# Side-chain changes in a minibinder against a Brevundimonas sigma 70 region 4 protein

The target was the RNA polymerase sigma factor 70 region 4 type 2 domain-containing protein from Brevundimonas sp.

Target sequence: MTTPKSRPKRRRARSSADVLKAAILRLPTNLRDVFVLHRFGGLTYGEIGSHLGIAPDAAEAAFATALARLARTVRICEE

Starting binder: QSYEEALEENLDIGRLILGKFTQLSEEEKDRRFDEYYAFLRERAADGSIEALEEARIEFFRRLSREIEAAQQ

Predicted structure:
Amino acid sequence: MTTPKSRPKRRRARSSADVLKAAILRLPTNLRDVFVLHRFGGLTYGEIGSHLGIAPDAAEAAFATALARLARTVRICEE
Amino acid sequence: QSYEEALEENLDIGRLILGKFTQLSEEEKDRRFDEYYAFLRERAADGSIEALEEARIEFFRRLSREIEAAQQ
């Protein structure tokens, strides 16, 4: 029995933008939603909180957590 | 970065943002995407990349407020 590696492995990162995009898509859903809405949608933490039904402080904490995860992923792939 | 490349990036980003508006059906998301495209072209008619980003932010903050208002 072979392991499930029968597909070609993931292509190496081509650019920092491609690496970042993939890392964003891999975030847990709750972190990804906050990150996308704040970073790309321009919503304030209050607006995100109203949209997602969470406190603004929770949205701020989720954004900080998303940034930390993305920074680790980008650092690993920059080599 | 060319205006055409920036426009394409803003369209891709808009699809990603719209995906987070789960209150909208897929048909409503498609309609809002068409509106978004038209909005970008209108607001950045002069070819300004900065106008594209400003229009993106304005469009989605407006949409967020519309959805919140409709839930009341």

All structures and outcomes here were computed, and none was measured in an experiment.

## Trial 1: R56->Y

In our computational screen, R56->Y was predicted to weaken binding severely. In the starting design, R56 on binder helix 3 lay against target F40 and hydrogen-bonded to its backbone. With tyrosine there, the binder could not be placed reliably. An aromatic ring might seem a good partner for phenylalanine, but it probably could not reproduce arginine's backbone hydrogen bond. The start remained the running best.

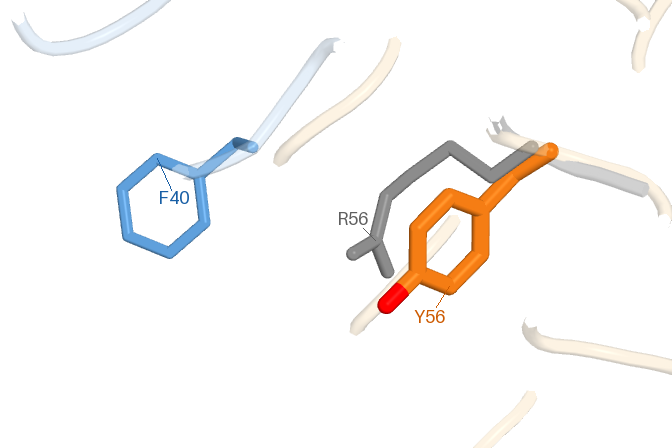
R56->Y laid onto the earlier pose near target F40, with the old side chain in gray, the new one in orange and the target residue in blue. Each close-up shows one of several predicted models, with close polar atoms joined by dashes; the text goes by what most predictions agree on, which may be fewer bonds.

## Trial 2: F21->H

For F21->H, predicted binding to the target was much lower. F21, in the loop after binder helix 1, had rested against target L37 and H51, whereas the variant had no dependable pose. Histidine keeps a ring but is smaller and more polar, which likely made it a poor neighbor for the leucine. F21 was kept.

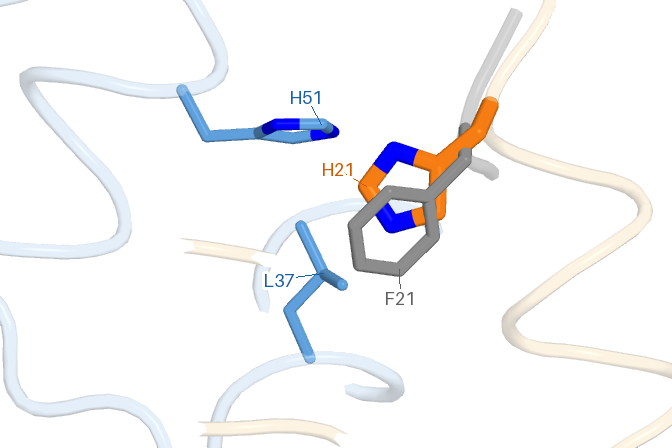
F21->H laid onto the earlier pose, beside target L37 and H51.

## Trial 3: R56->E

The call for R56->E was that modelled binding went sharply down. No trustworthy arrangement of the complex emerged, so there were no new contacts to compare. Glutamate is shorter than arginine, has the opposite charge and cannot normally donate a side-chain hydrogen bond, so the link to the backbone of target F40 was presumably lost. The change was dropped.

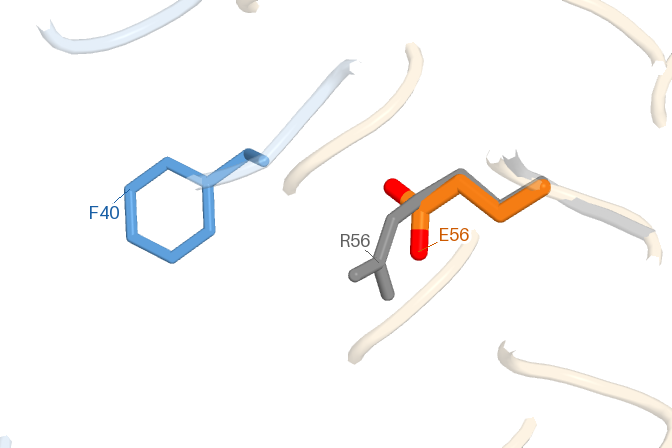
R56->E superimposed on the earlier pose, next to target F40.

## Trial 4: I17->W + Q23->H

The pair I17->W + Q23->H was predicted to weaken binding greatly. I17 on binder helix 1 had nestled against target V36 and F40, while Q23 in the binder loop only grazed target H51. The variant's position on the target was uncertain. Crowding of the hydrophobic patch by tryptophan is a plausible cause, but neither change was tested alone, and neither was carried forward.

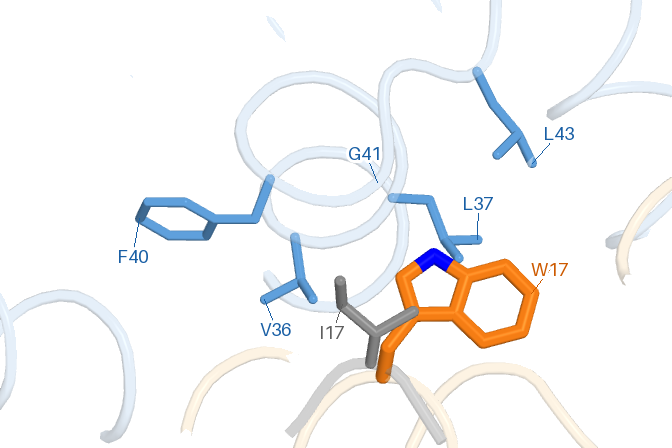
I17->W laid onto the earlier pose, among target V36, L37, F40, G41 and L43.

## Trial 5: S64->N

For S64->N, computed binding to the target was higher. Serine at this position on binder helix 3 had touched target L43. Asparagine kept that contact and added a hydrogen bond to target H51, although binder F21 lost its contact with target L37. The longer polar side chain seems to have gained more by reaching the histidine than was given up elsewhere. This variant became the running best.

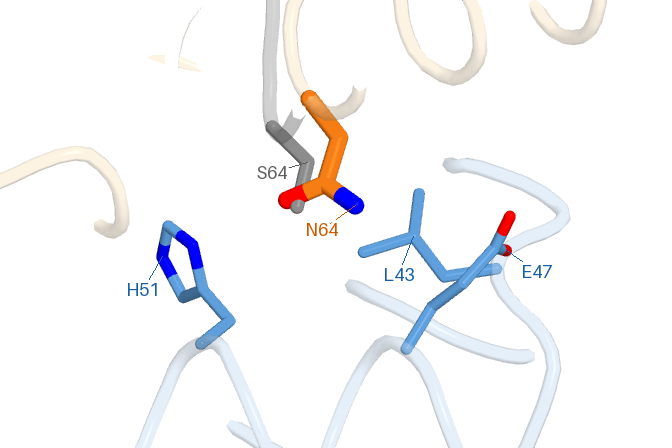
S64->N shown with target L43, E47 and H51.

## Trial 6: R56->K

The prediction for R56->K was that binding fell a long way, and the variant had no convincing pose. Lysine preserved the positive charge, so charge alone was evidently not enough. Together with the tyrosine and glutamate results, this suggested that the backbone of target F40 called for the reach and hydrogen-bonding geometry of arginine's guanidinium group. The binder kept R56.

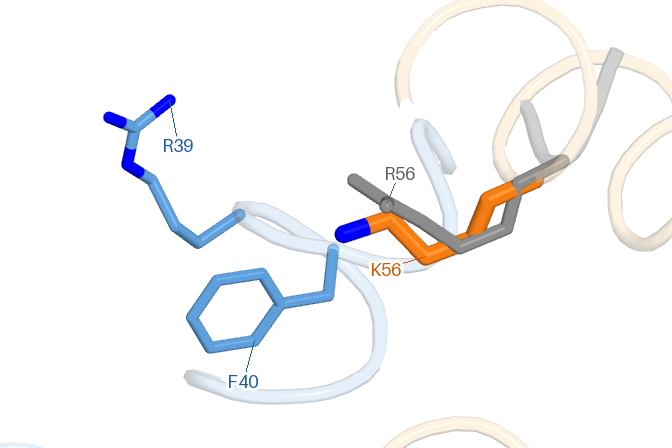
R56->K shown with target R39 and F40.

## Trial 7: K20->W

In the screen, K20->W was predicted to weaken binding drastically. K20 on binder helix 1 had formed a salt bridge with target D33, leaned on target V36 and L37, and made a backbone hydrogen bond to target H51. It also sat near the like charge of target R32. Tryptophan removed that charge but left no reliable pose, perhaps because it was too bulky and a poor partner for the aspartate. The change was set aside.

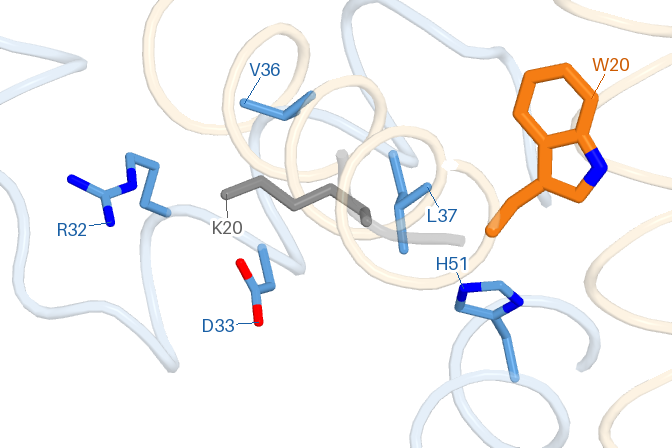
K20->W laid onto the earlier pose, with target R32, D33, V36, L37 and H51.

## Trial 8: R61->Y

With R61->Y, expected binding to the target was lower. R61 on binder helix 3 had lain over target G42 and formed a salt bridge with target E47. The variant adopted a different pose, in which tyrosine met target A17, K21 and F40 instead. The charge pair may therefore have helped set the binder's orientation, and the new contacts apparently did not make up for it. R61 stayed.

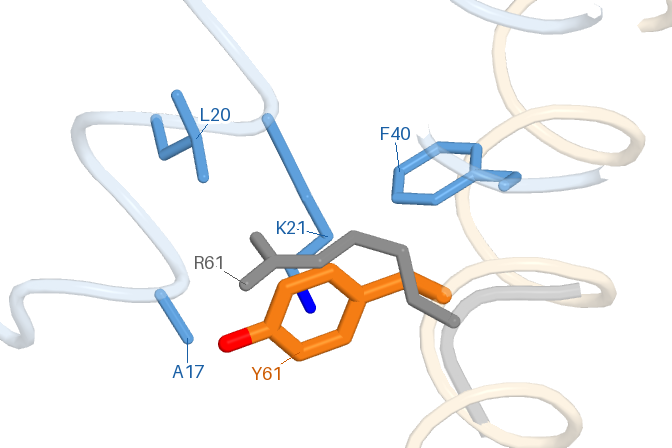
R61->Y with the old binder laid onto the new pose, near target A17, L20, K21 and F40.

## Trial 9: N64->L

The call for N64->L was that predicted binding went steeply down. Leucine touched target L43, E47 and H51, but gave up asparagine's hydrogen bond to the histidine. Along the same helix, binder R56 lost its packing against target F40, and binder R61 lost its contact with target G42. A branched hydrophobic side chain may have nudged helix 3 out of place where a compact polar one fitted. N64 was retained.

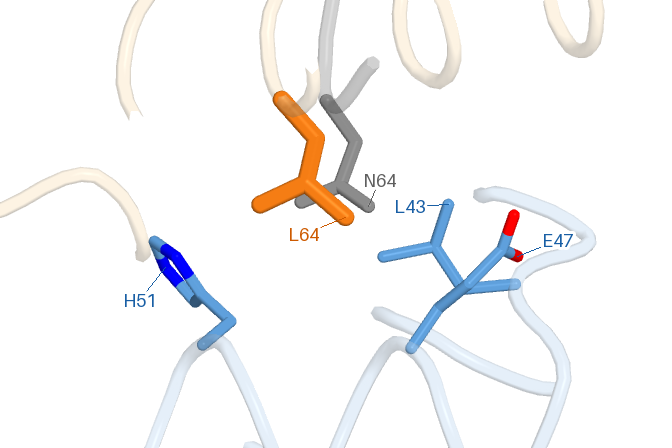
N64->L beside target L43, E47 and H51.

## Trial 10: K20->Y + I57->Q

Together, K20->Y + I57->Q were predicted to weaken binding. Tyrosine replaced the salt bridge to target D33 with a hydrogen bond and preserved the contacts with target V36, L37 and H51. On binder helix 3, glutamine traded isoleucine's contact with target G42 for a hydrogen bond to the backbone of target R39. Either exchange could have been responsible, and the running best took neither.

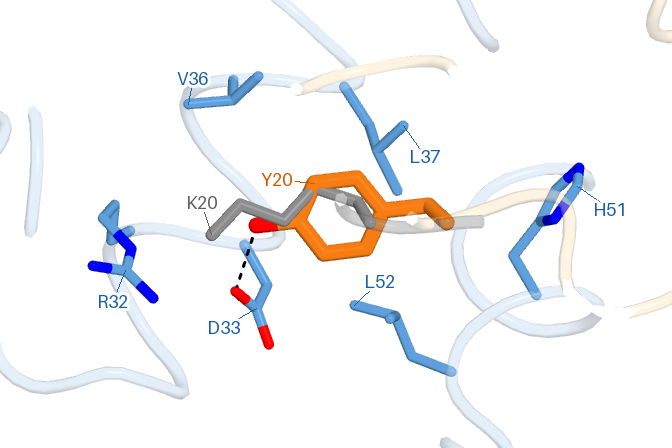
K20->Y among target R32, D33, V36, L37, H51 and L52.

## Trial 11: K20->S

For K20->S, modelled binding to the target was higher. Serine hydrogen-bonded to target D33 and kept the contact with target L37 and the backbone hydrogen bond to target H51, though it no longer reached target V36. Elsewhere, binder L16 picked up target L25, and binder F21 regained target L37.

Tryptophan and tyrosine had also removed the positive charge near target R32, so that relief was probably only part of the story. Serine's small size may have let its neighbors settle closer while still giving the aspartate a partner. The running best now carried K20->S + S64->N.

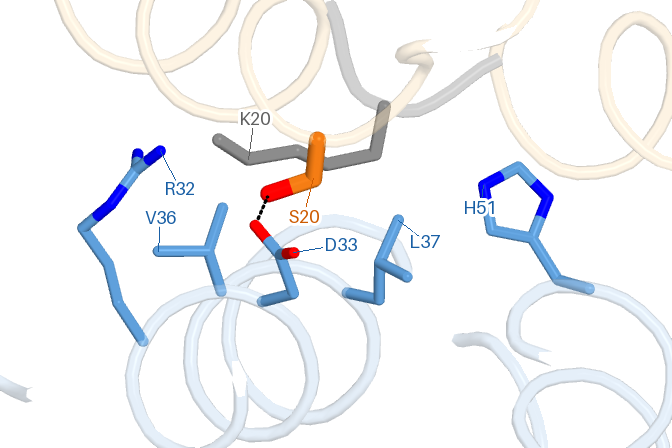
K20->S with target R32, D33, V36, L37 and H51.

## Trial 12: G19->D

The prediction for G19->D was that binding went down. G19, near the end of binder helix 1, had only brushed target D33, and aspartate made no lasting contact with the target. The contacts did not explain the loss, although repulsion between the two aspartates is one possibility. Glycine was kept.

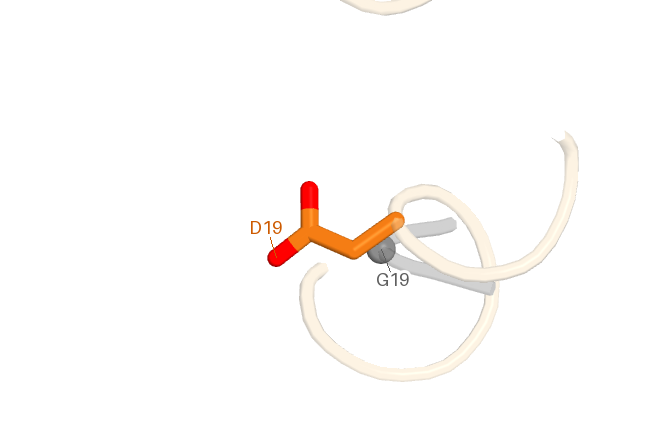
G19->D, with no target residue near enough to be drawn.

## Trial 13: I57->K

In our screen, I57->K was predicted to leave binding about unchanged. Lysine kept isoleucine's contact with target G42 and extended it to target G41, while binder R61 gained a contact with target L43. Its hydrocarbon stem could presumably cover these loop glycines much as isoleucine had. The extra contacts brought no clear benefit, so the running best kept I57.

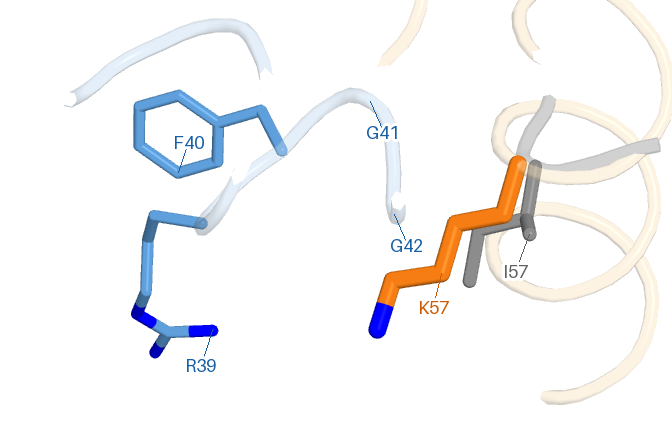
I57->K alongside target R39, F40, G41 and G42.

## Trial 14: E68->R

For E68->R, computed binding to the target was essentially steady. E68 on binder helix 3 had hydrogen-bonded to target S50 in the starting design, but in the running best it only skimmed target E47, S50 and H51. Arginine rested against that serine. Tolerance of a full charge reversal suggested a peripheral position, and the change was not adopted.

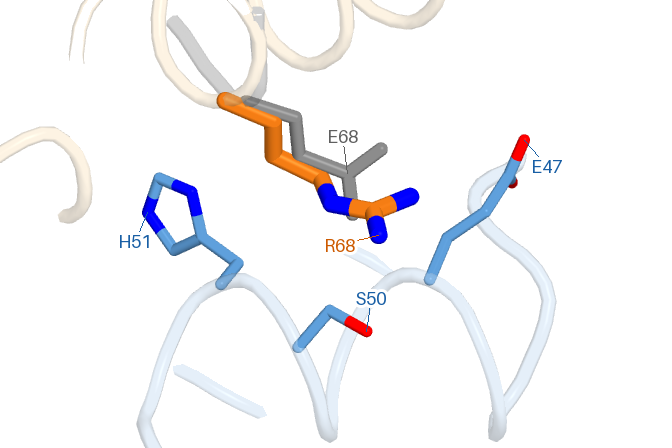
E68->R near target E47, S50 and H51.

## Trial 15: T22->P + N64->S

The call for T22->P + N64->S was that predicted binding went up. T22 in the binder loop had made no consistent contact, whereas proline sat against target L52. Binder position 64 returned to serine, which now hydrogen-bonded to target H51 but no longer packed against target L43. Binder R61 took up contact with that leucine, and binder L16 gained target F40.

Proline may have stiffened the loop while adding a hydrophobic contact, and serine preserved the hydrogen bond that asparagine had supplied. Their contributions could not be separated, and both went into the running best.

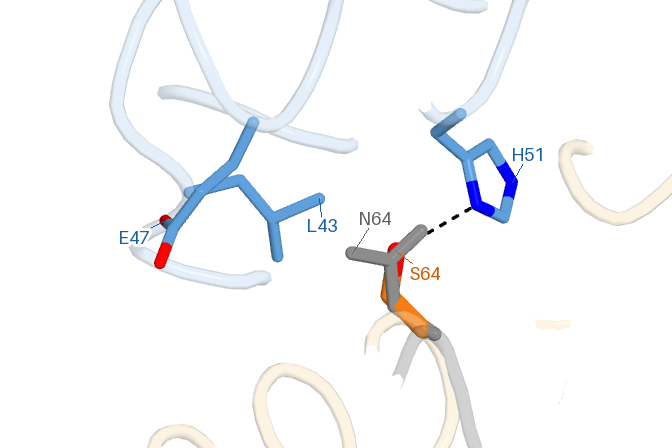
N64->S with target L43, E47 and H51.

## Trial 16: E8->D

The change E8->D was predicted to leave binding much as it was. Neither glutamate nor aspartate held a steady contact with the target from this position on binder helix 1. Shortening a side chain outside the interface while keeping its charge would be expected to matter little. E8 stayed.

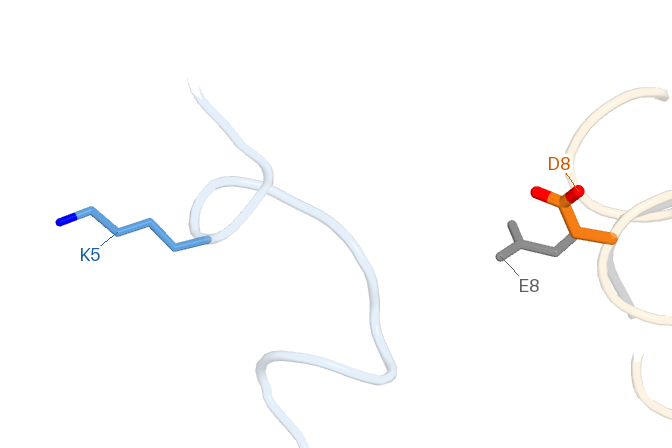
E8->D shown with target K5.

## The resulting design and what this target wants

The overall best was the design from trial 15, which was predicted to bind far better than the start and had a confidently modelled interface. Because position 64 had returned to serine, it differed from the start only by K20->S + T22->P.

Final binder: QSYEEALEENLDIGRLILGSFPQLSEEEKDRRFDEYYAFLRERAADGSIEALEEARIEFFRRLSREIEAAQQ

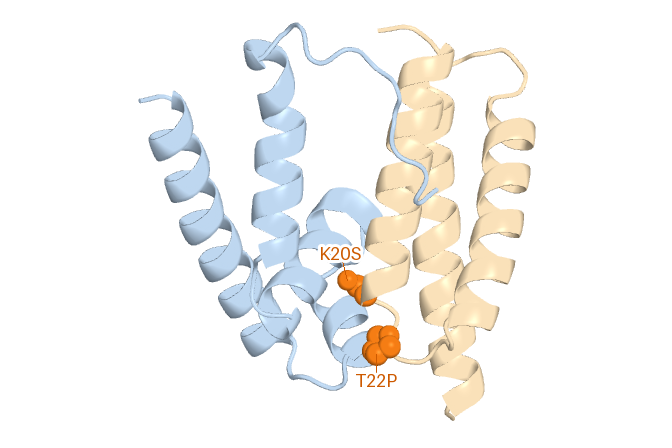
The whole final complex, with the target in pale blue, the binder in pale orange and the side chains that differ from the start as orange spheres.

The predictions favored a hydrophobic face on binder helix 1, where I13, L16 and I17 covered target F40 and the latter two also met target V36. At binder position 20, they favored a small, neutral hydrogen-bonding residue facing target D33. In the following loop, phenylalanine at 21 suited target L37 and H51, and proline at 22 met target L52, though proline was only tested as part of a pair. The final model also had a salt bridge from binder E5 to target R7 and a hydrogen bond from binder Q23 to the backbone of target H51, neither tested in isolation.

On binder helix 3, the predictions favored arginine at 56 for the backbone of target F40, arginine at 61 for target E47, and a compact polar residue at 64 able to hydrogen-bond to target H51. Binder positions 8, 57 and 68 each tolerated the one change tried there alone.

The predictions argued against replacing binder R56, even with lysine, and against histidine at 21, tryptophan at 20, aspartate at 19, tyrosine at 61 and leucine at 64. Tryptophan at 17 and tyrosine at 20 were also suspect, although each was seen only alongside another change.